# Fitting a nanobody to the helices of a DksA/TraR zinc finger protein

A helical surface that mixes greasy and charged side chains poses a chemical problem: a binder must cover the nonpolar patches without leaving the neighbouring charges stripped of water and unpaired. Here that surface belonged to a zinc finger DksA/TraR C4-type domain-containing protein from Arthrobacter.

Target sequence: MDTARFAAIIDDHIDSARAKIDTVLADIREVTAAAKDTPADDEHDPEGTTVSVERANEVSMLAALEASLVELLDARVRLDDGAYGICERCGEPIPEARLEIRPEARFCVACAAAARRR

Starting nanobody sequence: ELQLVESGGGLVQAGGSLTVSCAASGFTISDNVMGWSRQAPGKERELVAAIFLGGVTYYADTVKGRFTISRDNAKNTLYLQMNSLKPEDTAMYYCAAAEGGLPLALRENFAYWGQGTQVTVSG

Structure prediction before any mutation:
């Protein structure tokens, strides 16, 4: 396995995820600031409902991006520790073609597919 | 100015449970990636858990399924619930915060640390 090549792949994915998270955080701050100008007593407020839905969508997207980032950061640790690219279920090498697309993967295709089936 | 204070450590029997907590002042815990690290005598510091801005959690494989990280934003307090404790969990436990947002690496990107609370598991 070319450790330097996969380090670059993982680091590129980390940088992309961090940039997307920064954008989502900026959007959440703008939506939150707009919501502070809305009267707290308005129980029936279509704009307040719309802002609340928008904030929930942004928070959900943040969680998805953070889950991806956490998996990538953990993959970087495995690479540094010399444990990267081994299927944690069967112990066989994960194909490099899979890792090129999914550098965060912990399982080979067969084991990942088996976990989705009962 | 910026301060993290751990508490709740102590002596516990193997198989037992313990919750440690970390009170933060000078910043808001929900605006930062927060974590728990531990260091046993003669060993390297190990990140055992982290919680991200959106609530996503990370656990080291050595504690996964036994430890739960959580935060109480109203009290500005971070928690680590430790269940099914083993003698190898004996360590000084440190609360940590990442400066300025997201960590570059899980092991090295925490800028602020508390003084620690000792957890001792006898078995």
């Amino acid at each position: 396995m070319d450790t330097a090549r996969f380090a670059a792949i993982i680091d590129d994915h980390i940088d992309s995820a961090r940039a997307k998270i920064d954008t989502v955080l900026a959007d959440i701050r703008e939506v939150t600031a707009a919501a502070k100008d809305t009267p707290a007593d308005d129980e029936h407020d279509p704009e307040g409902t719309t802002v609340s839905v928008e904030r929930a969508n942004e928070v959900s997207m943040l969680a998805a991006l953070e889950a991806s980032l956490v998996e990538l950061l953990d993959a970087r640790v495995r690479l540094d520790d010399g444990a990267y690219g081994i299927c944690e279920r069967c112990g066989e090498p994960i194909p490099e073609a899979r890792l090129e697309i999914r550098p965060e993967a912990r399982f080979c295709v067969a084991c990942a597919a088996a976990a989705r089936r009962r | 100015e910026l301060q993290l204070v751990e508490s709740g450590g102590g002596l516990v029997q193997a198989g037992g449970s313990l919750t440690v907590s970390c009170a933060a002042s000078g910043f808001t815990i929900s605006d930062n990636v927060m974590g728990w690290s531990r260091q046993a005598p003669g060993k390297e510091r190990e990140l055992v858990a982290a919680i991200f801005l959106g609530g996503v959690t990370y656990y080291a494989d050595t504690v996964k399924g036994r430890f739960t990280i959580s935060r109480d934003n109203a009290k500005n307090t971070l928690y680590l619930q430790m269940n099914s404790l083993k003698p190898e969990d004996t360590a000084m436990y440190y609360c940590a915060a990442a400066e300025g947002g997201l960590p570059l690496a899980l092991r090295e990107n925490f800028a602020y640390w508390g003084q620690g609370t000792q957890v001792t598991v006898s078995g």

Every structure and outcome below was a computer prediction, not a laboratory measurement. Numbering runs sequentially along each chain and follows no antibody scheme. A script chose the mutations and applied them to the best design so far, called the template.

At the start, the binder's CDR2 loop lay around target Glu66 and Val70, while CDR3 reached from target Arg18 across Leu69 and Leu73 to Asp81.

Design 1. F52R, G55T and Y58F altered CDR2, where Phe52 had rested on target Glu66 and Val70, Gly55 had grazed Glu66, and Tyr58 had leaned on Val70. Once these mutations were made, the predicted interaction was severely undermined, and the template stayed. No reliable pose emerged. Arginine may have fitted poorly in the space of an aromatic ring, but its effect was not isolated.

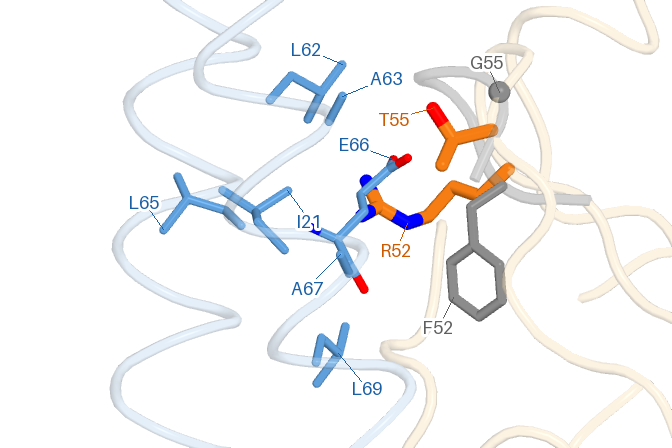
F52R and G55T are laid onto the template's pose near target Glu66 and Leu69, with old side chains gray, new ones orange and target residues blue. These views use one predicted model apiece and draw its polar contacts as dashes; the discussion ignores those that don't recur across predictions.

Design 2. G54R, G55E and P103A replaced binder Gly54, whose backbone had hydrogen-bonded to target Glu66, its neighbour Gly55, and Pro103, which had brushed target Arg18 and Leu73. The set seemed to hurt predicted binding badly and was dropped. The nanobody could not be placed with confidence. Two long, charged side chains may have crowded or distorted the glycine turn.

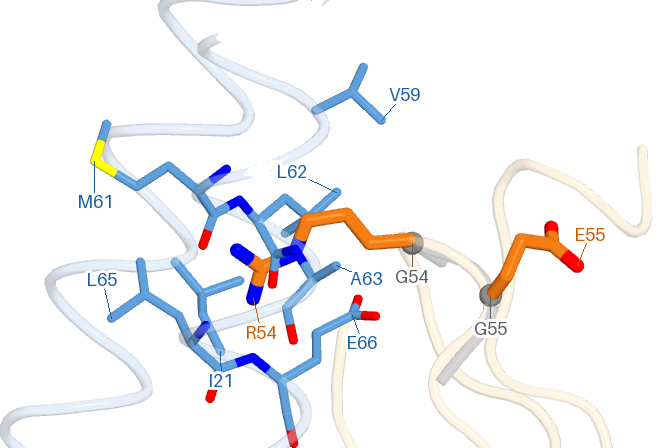
G54R and G55E are overlaid on the template's pose beside target Leu62, Ala63 and Glu66.

Design 3. L104F, L106F and R107G changed CDR3, where Leu104 had touched target Arg18, Leu106 had touched Leu73 and Asp74, and Arg107 had formed a salt bridge with Asp81. All told, this variant was predicted to bind more weakly and was set aside. Binder Phe104 kept the Arg18 contact and Phe106 met target Leu73 and Val77, but Gly107 held nothing. Binder Leu53 also left target Leu25. These losses perhaps outweighed a new salt bridge from binder Lys64 to target Asp74.

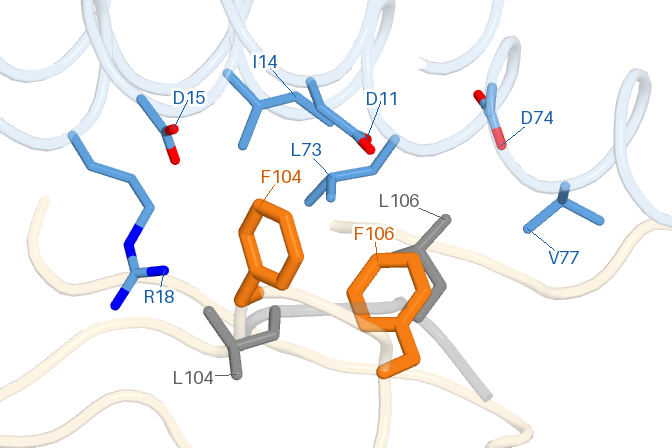
L104F and L106F appear with target Arg18, Leu73 and Val77.

Design 4. V56S, Y58F and E99D came together. Binder Val56 had nestled against target Ala63, Glu66 and Ala67, and Tyr58 against Val70, while binder Glu99 had no stable partner. With these changes, the modelled interaction was greatly weakened, leaving the template in place. There was no dependable pose to inspect. Serine may have covered the target's alanines less well than the nonpolar valine.

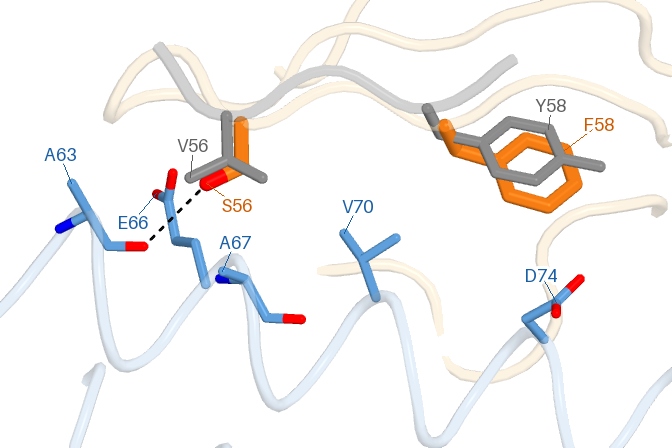
V56S and Y58F are shown near target Ala63, Ala67 and Val70.

Design 5. L53Y, G54A and Y58H affected CDR2. Binder Leu53 had touched target Leu25 and, like Gly54, bonded through its backbone to Glu66; Tyr58 had touched Val70. The mutations seemed to matter little for predicted binding and were not carried forward. All those contacts survived, and binder Ala54 added packing against target Leu62 and Ala63. The tolerance plausibly arose because backbone hydrogen bonds can outlast a change of side chain.

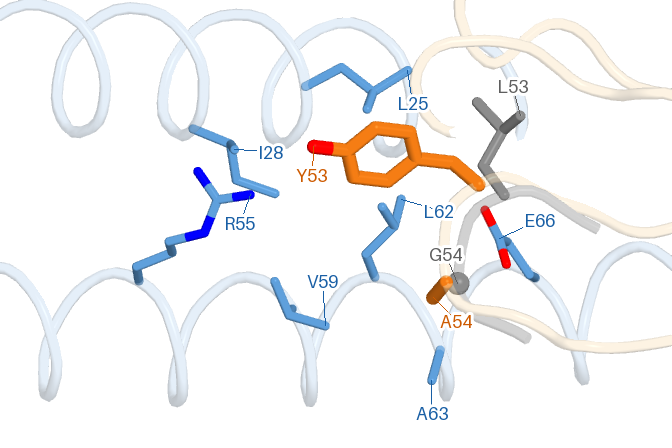
L53Y and G54A appear among target Leu25, Leu62, Ala63 and Glu66.

Design 6. L53Y, P103N and R107L replaced the binder's leucine on target Leu25, its proline near Arg18 and its arginine paired with Asp81. Overall, the variant was expected to bind far more weakly, so the template stood. Its placement was uncertain. Since Tyr53 had been tolerated in design 5, suspicion fell on the loss of CDR3's stiff proline or its salt bridge.

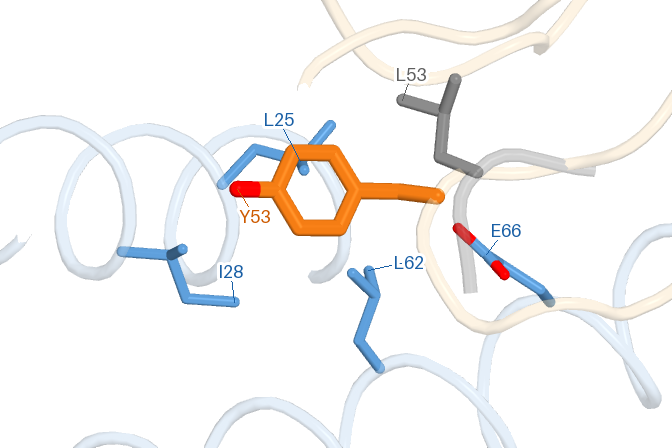
L53Y is shown with target Leu25, Ile28, Leu62 and Glu66.

Design 7. L53N alone put a polar amide where the binder's leucine had met target Leu25. Once it was made, the predicted interaction was undermined, and leucine was retained. Binder Asn53 still touched Leu25 and kept its backbone bond to target Glu66, so the contacts did not explain the decline. Asparagine probably paid more to shed water against a nonpolar neighbour.

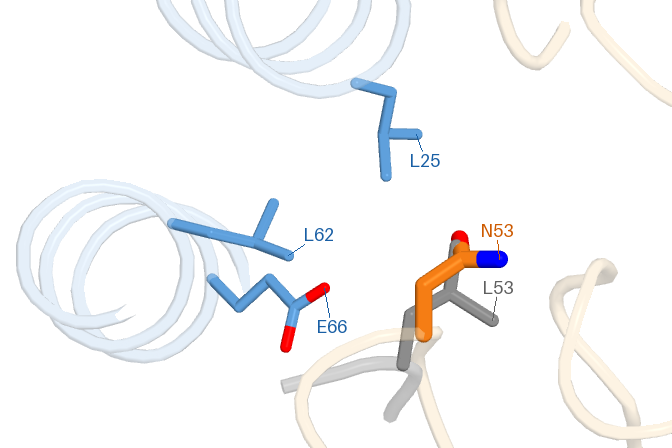
L53N appears beside target Leu25, Leu62 and Glu66.

Design 8. F52A, L104I and R107K altered binder residues that had contacted, respectively, target Glu66 and Val70, Arg18, and Asp81. The trio appeared to do great harm to computed binding and was discarded. No trustworthy pose was found. Removing the phenyl ring was the biggest chemical change and might have left a cavity, though the two conservative mutations could also have contributed.

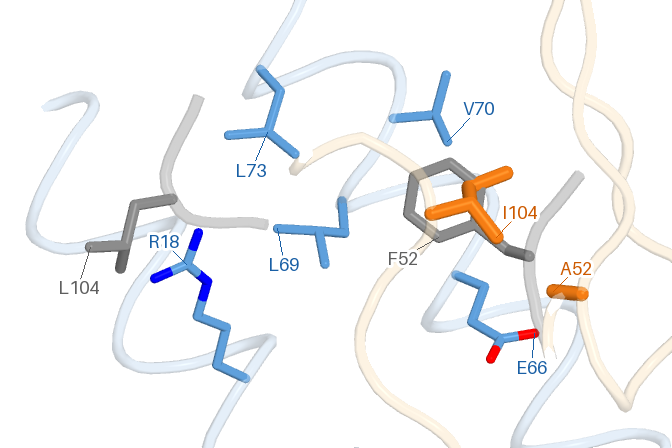
F52A and L104I are shown with target Arg18, Glu66 and Val70.

Design 9. L53M, Y58F and L106D changed the binder's contacts with target Leu25, with Val70, and with Leu73 and Asp74, in that order. All told, predicted binding was much weaker, and the template was unchanged. The complex was too uncertain to read. An aspartate facing greasy Leu73 and acidic Asp74 was a plausible culprit. Y58F had now featured in three steep declines, but never alone.

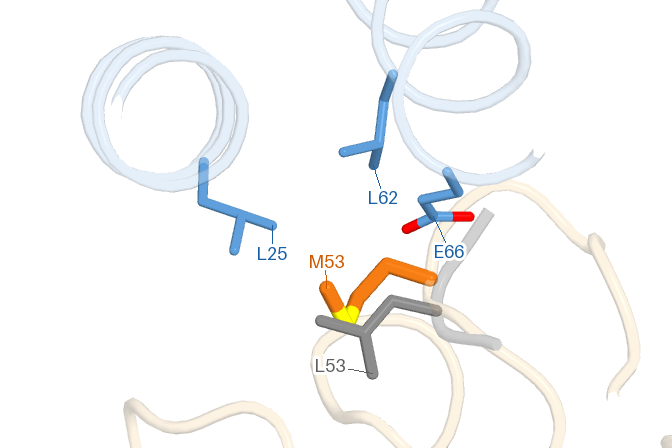
L53M appears near target Leu25, Leu62 and Glu66.

Design 10. L106V shortened the CDR3 side chain that had lain against target Leu73 and Asp74. With this mutation, the modelled interaction was weakened, so leucine stayed. Binder Val106 touched target Val77 instead of either former partner. This suggested that being nonpolar was not enough here, and that leucine's reach and shape mattered.

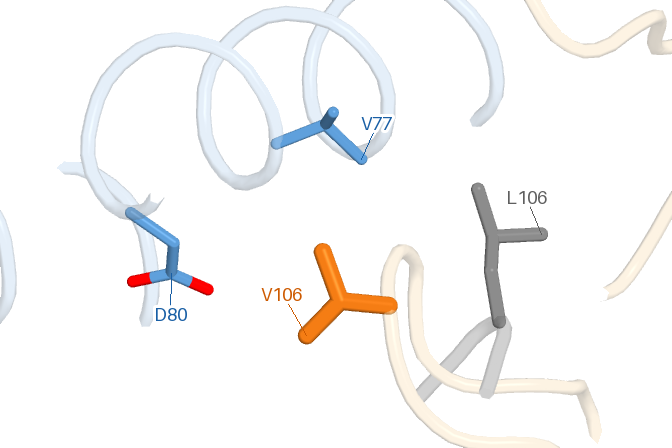
L106V is shown near target Val77 and Asp80, with the old binder laid onto the new pose.

Design 11. F52M exchanged the binder's ring on target Glu66 and Val70 for a flexible nonpolar chain. It seemed to help predicted binding, and this design became the template. Met52 lay against target Glu66 and Leu69, and the pose shifted. Binder Lys64 paired with target Asp74 and Pro103 settled on Arg18 and Ile21, while binder Val56 lost Ala67 and Arg107 lost its bridge to Asp81. Methionine's flexibility may have let the whole nanobody seat more comfortably.

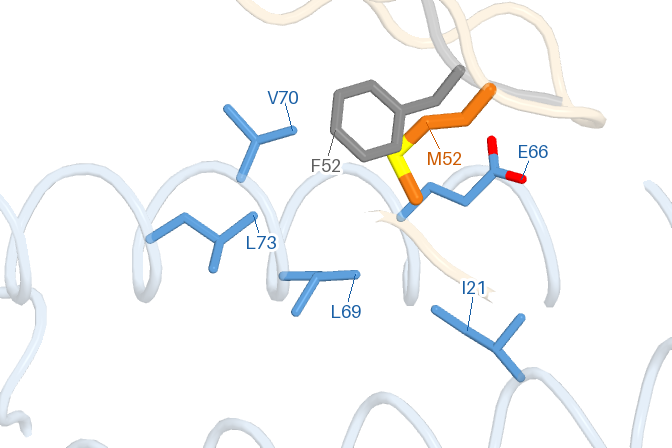
F52M appears with target Glu66, Leu69 and Val70.

Design 12. T57L, G101M and P103L added nonpolar bulk. Binder Thr57 and Gly101 had only skimmed target Val70 and Leu25, whereas Pro103 had touched Arg18, Ile21 and Asp22, with a backbone bond to Arg18. Taken together, the mutations gave far weaker predicted binding and were rejected. No convincing pose remained. The larger side chains may simply have lacked room.

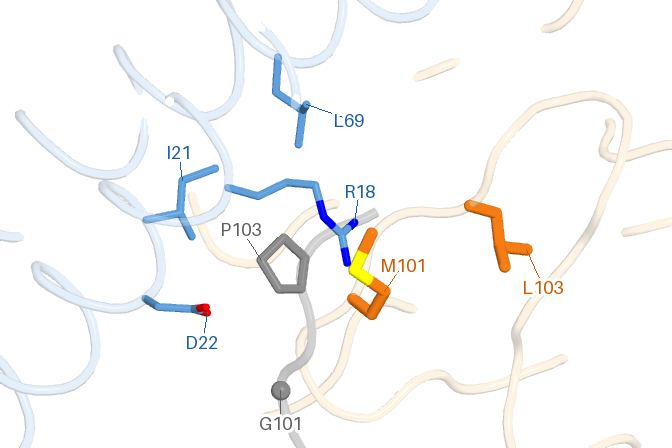
P103L and G101M are laid onto the template's pose near target Arg18, Ile21 and Asp22.

Design 13. M52L, G54H and P103E replaced the binder's methionine on target Glu66 and Leu69, its glycine bonded to Glu66, and its proline on Arg18, Ile21 and Asp22. Once they were made, the computed interaction was sharply undermined, and the template held. The pose was unresolved. Histidine might have crowded the CDR2 turn, or glutamate might have been repelled by target Asp22.

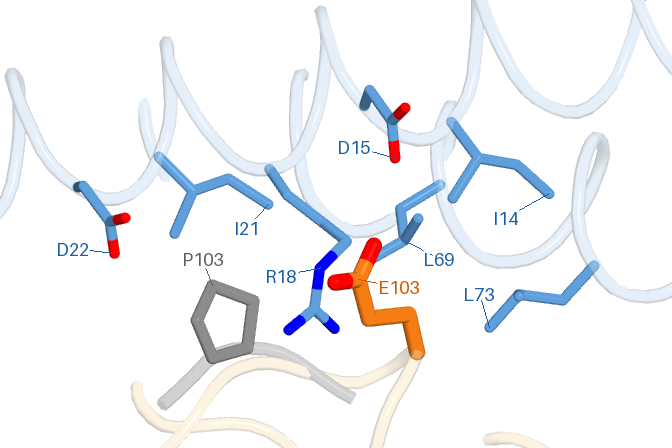
P103E is overlaid on the template's pose beside target Arg18, Ile21 and Asp22.

Design 14. M52F, G55D and V56S revisited CDR2, where Met52 had touched target Glu66 and Leu69, Gly55 had grazed Glu66, and Val56 had covered Ala63 and Glu66. The combination seemed to hurt predicted binding and was not kept. Binder Phe52 met target Glu66, Val70 and Leu73, Ser56 hydrogen-bonded to the backbone of Ala63 and Ala67, and Asp55 stayed at the edge of Glu66. Binder Lys64 lost its salt bridge, though Asp61 gained one with target Arg106. Undoing design 11 probably contributed, as might placing an acid near Glu66.

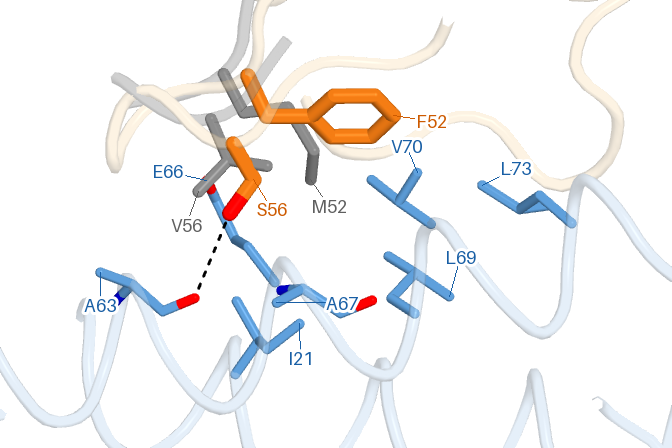
V56S and M52F appear with target Ala63, Glu66, Ala67 and Val70.

Design 15. M52S, A98G and E108Q changed the binder's methionine on target Glu66 and Leu69, plus two CDR3 residues without lasting target contacts. All told, the variant was predicted to bind more strongly, and it became the template. In a shifted pose, binder Ser52 and the Leu102 backbone hydrogen-bonded to target Glu66, replacing the backbone bonds from Leu53 and Gly54. Binder Asp31 paired with target Arg55, and Leu53 left Leu25. New polar partners may have suited Glu66 better, although binder Gly98 and Gln108, still off the target, could have helped indirectly.

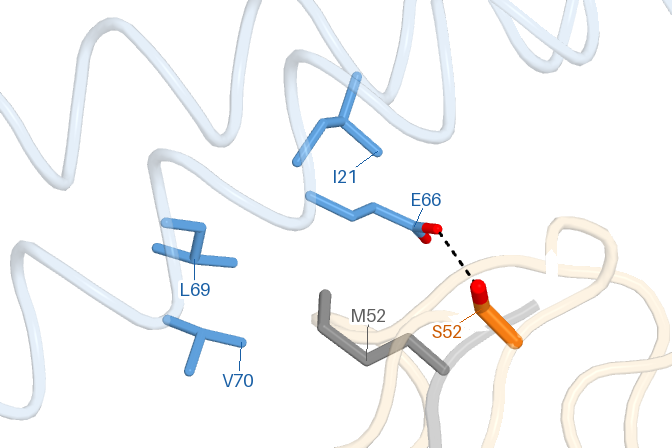
M52S is shown beside target Glu66, Leu69 and Val70.

Design 16. G54A, P103G and R107D followed. Binder Gly54 had brushed target Val59 and Ala63, Pro103 had rested on Arg18, Ile21 and Leu69, and Arg107 had lacked a steady partner. Once these mutations were made, the predicted interaction was strengthened, and all three entered the template. Binder Ala54 packed against target Leu62 and Ala63, while target Arg18 gained a hydrogen bond with the Gly103 backbone and a salt bridge with Asp107. Both the added methyl group and the charge pairing plausibly helped.

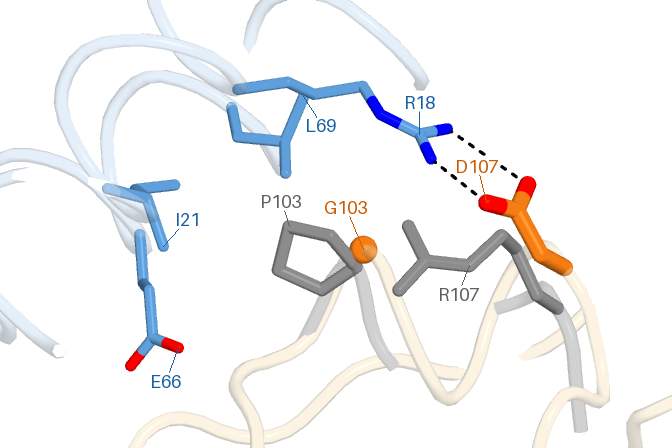
P103G and R107D appear with target Arg18 and Ile21.

Design 17. Y58R, G103P and D107R replaced the binder's tyrosine, by then on target Leu73, and both partners of target Arg18. They seemed to hurt modelled binding severely and were dropped. Binder Arg58 still touched Leu73, but Pro103 and Arg107 made no lasting contact. Binder Leu102 lost its bond to target Glu66, and Leu106 left Leu73. Releasing Arg18 probably loosened CDR3, though Y58R could not be excluded.

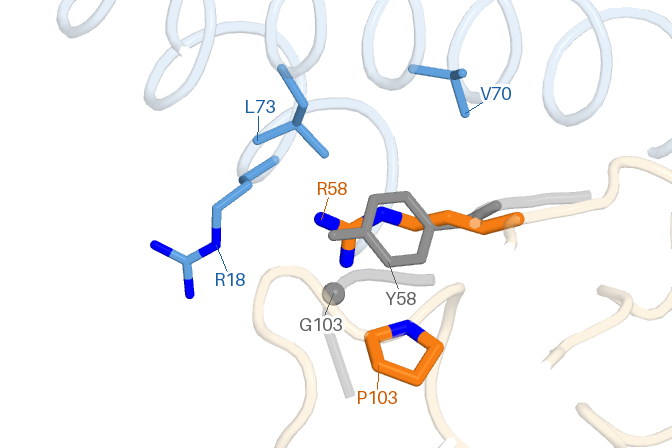
Y58R and G103P are shown with target Arg18, Val70 and Leu73.

Design 18. G98A restored a methyl group at a CDR3 position that had no steady contact with the target. On balance, the variant was predicted to bind far more weakly, so glycine stayed. Binder Ala98 made no steady contact either, yet Leu102 lost its backbone bond to target Glu66 and Tyr58 moved from Leu73 to Val70. Glycine probably permitted a loop shape that this template needed.

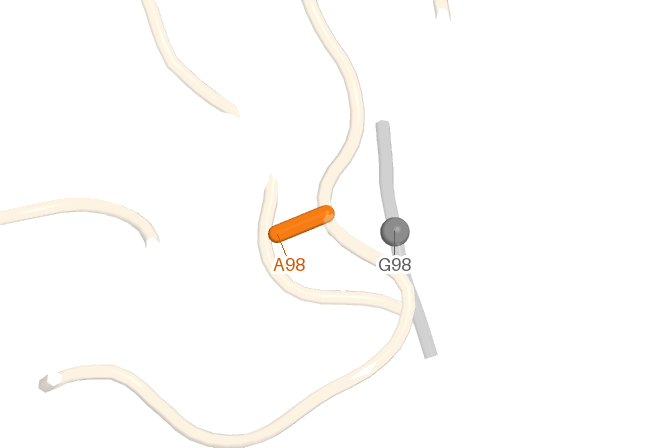
G98A is shown with no target residue close enough to be drawn.

Design 16 was the best overall, with a confidently modelled interface and far better predicted binding than the start. It carried F52S, G54A, A98G, P103G, R107D and E108Q.

Final nanobody sequence: ELQLVESGGGLVQAGGSLTVSCAASGFTISDNVMGWSRQAPGKERELVAAISLAGVTYYADTVKGRFTISRDNAKNTLYLQMNSLKPEDTAMYYCAAGEGGLGLALDQNFAYWGQGTQVTVSG

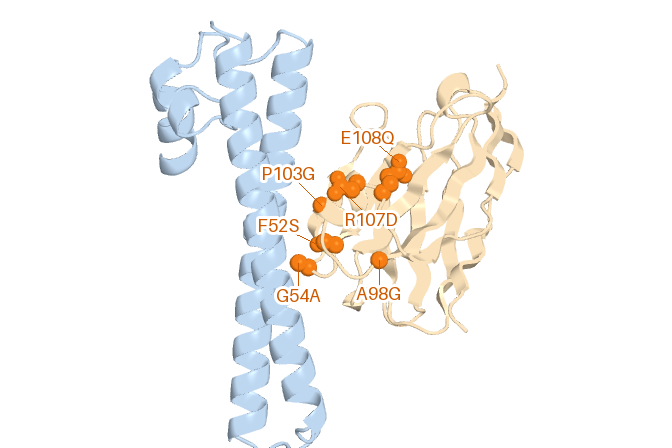
The whole final complex shows the target in pale blue and the binder in pale orange, with side chains that differ from the start as orange spheres.

The predictions favored a binder that gave the target's charges suitable partners. Target Glu66 took hydrogen bonds from the small, polar Ser52 and the Leu102 backbone, and target Arg18 was held by acidic Asp107 and the Gly103 backbone. Binder Asp31 and Lys64 added salt bridges to target Arg55 and Asp74. Most of these features arrived in groups, so their separate worth remained uncertain.

Between the charges, the predictions favored well-fitted nonpolar cover: binder Leu53, Ala54 and Val56 over target Leu62 and Ala63, and binder Tyr58 and Leu106 on target Leu73. Behind the interface, they favored glycine at binder position 98. Single mutations argued against asparagine at 53 and valine at 106 in the starting binder, and against alanine at 98 in the final one. Less directly, the predictions discouraged bulky or charged residues at binder positions 54 and 55, serine at 56, and removing the partners of target Arg18.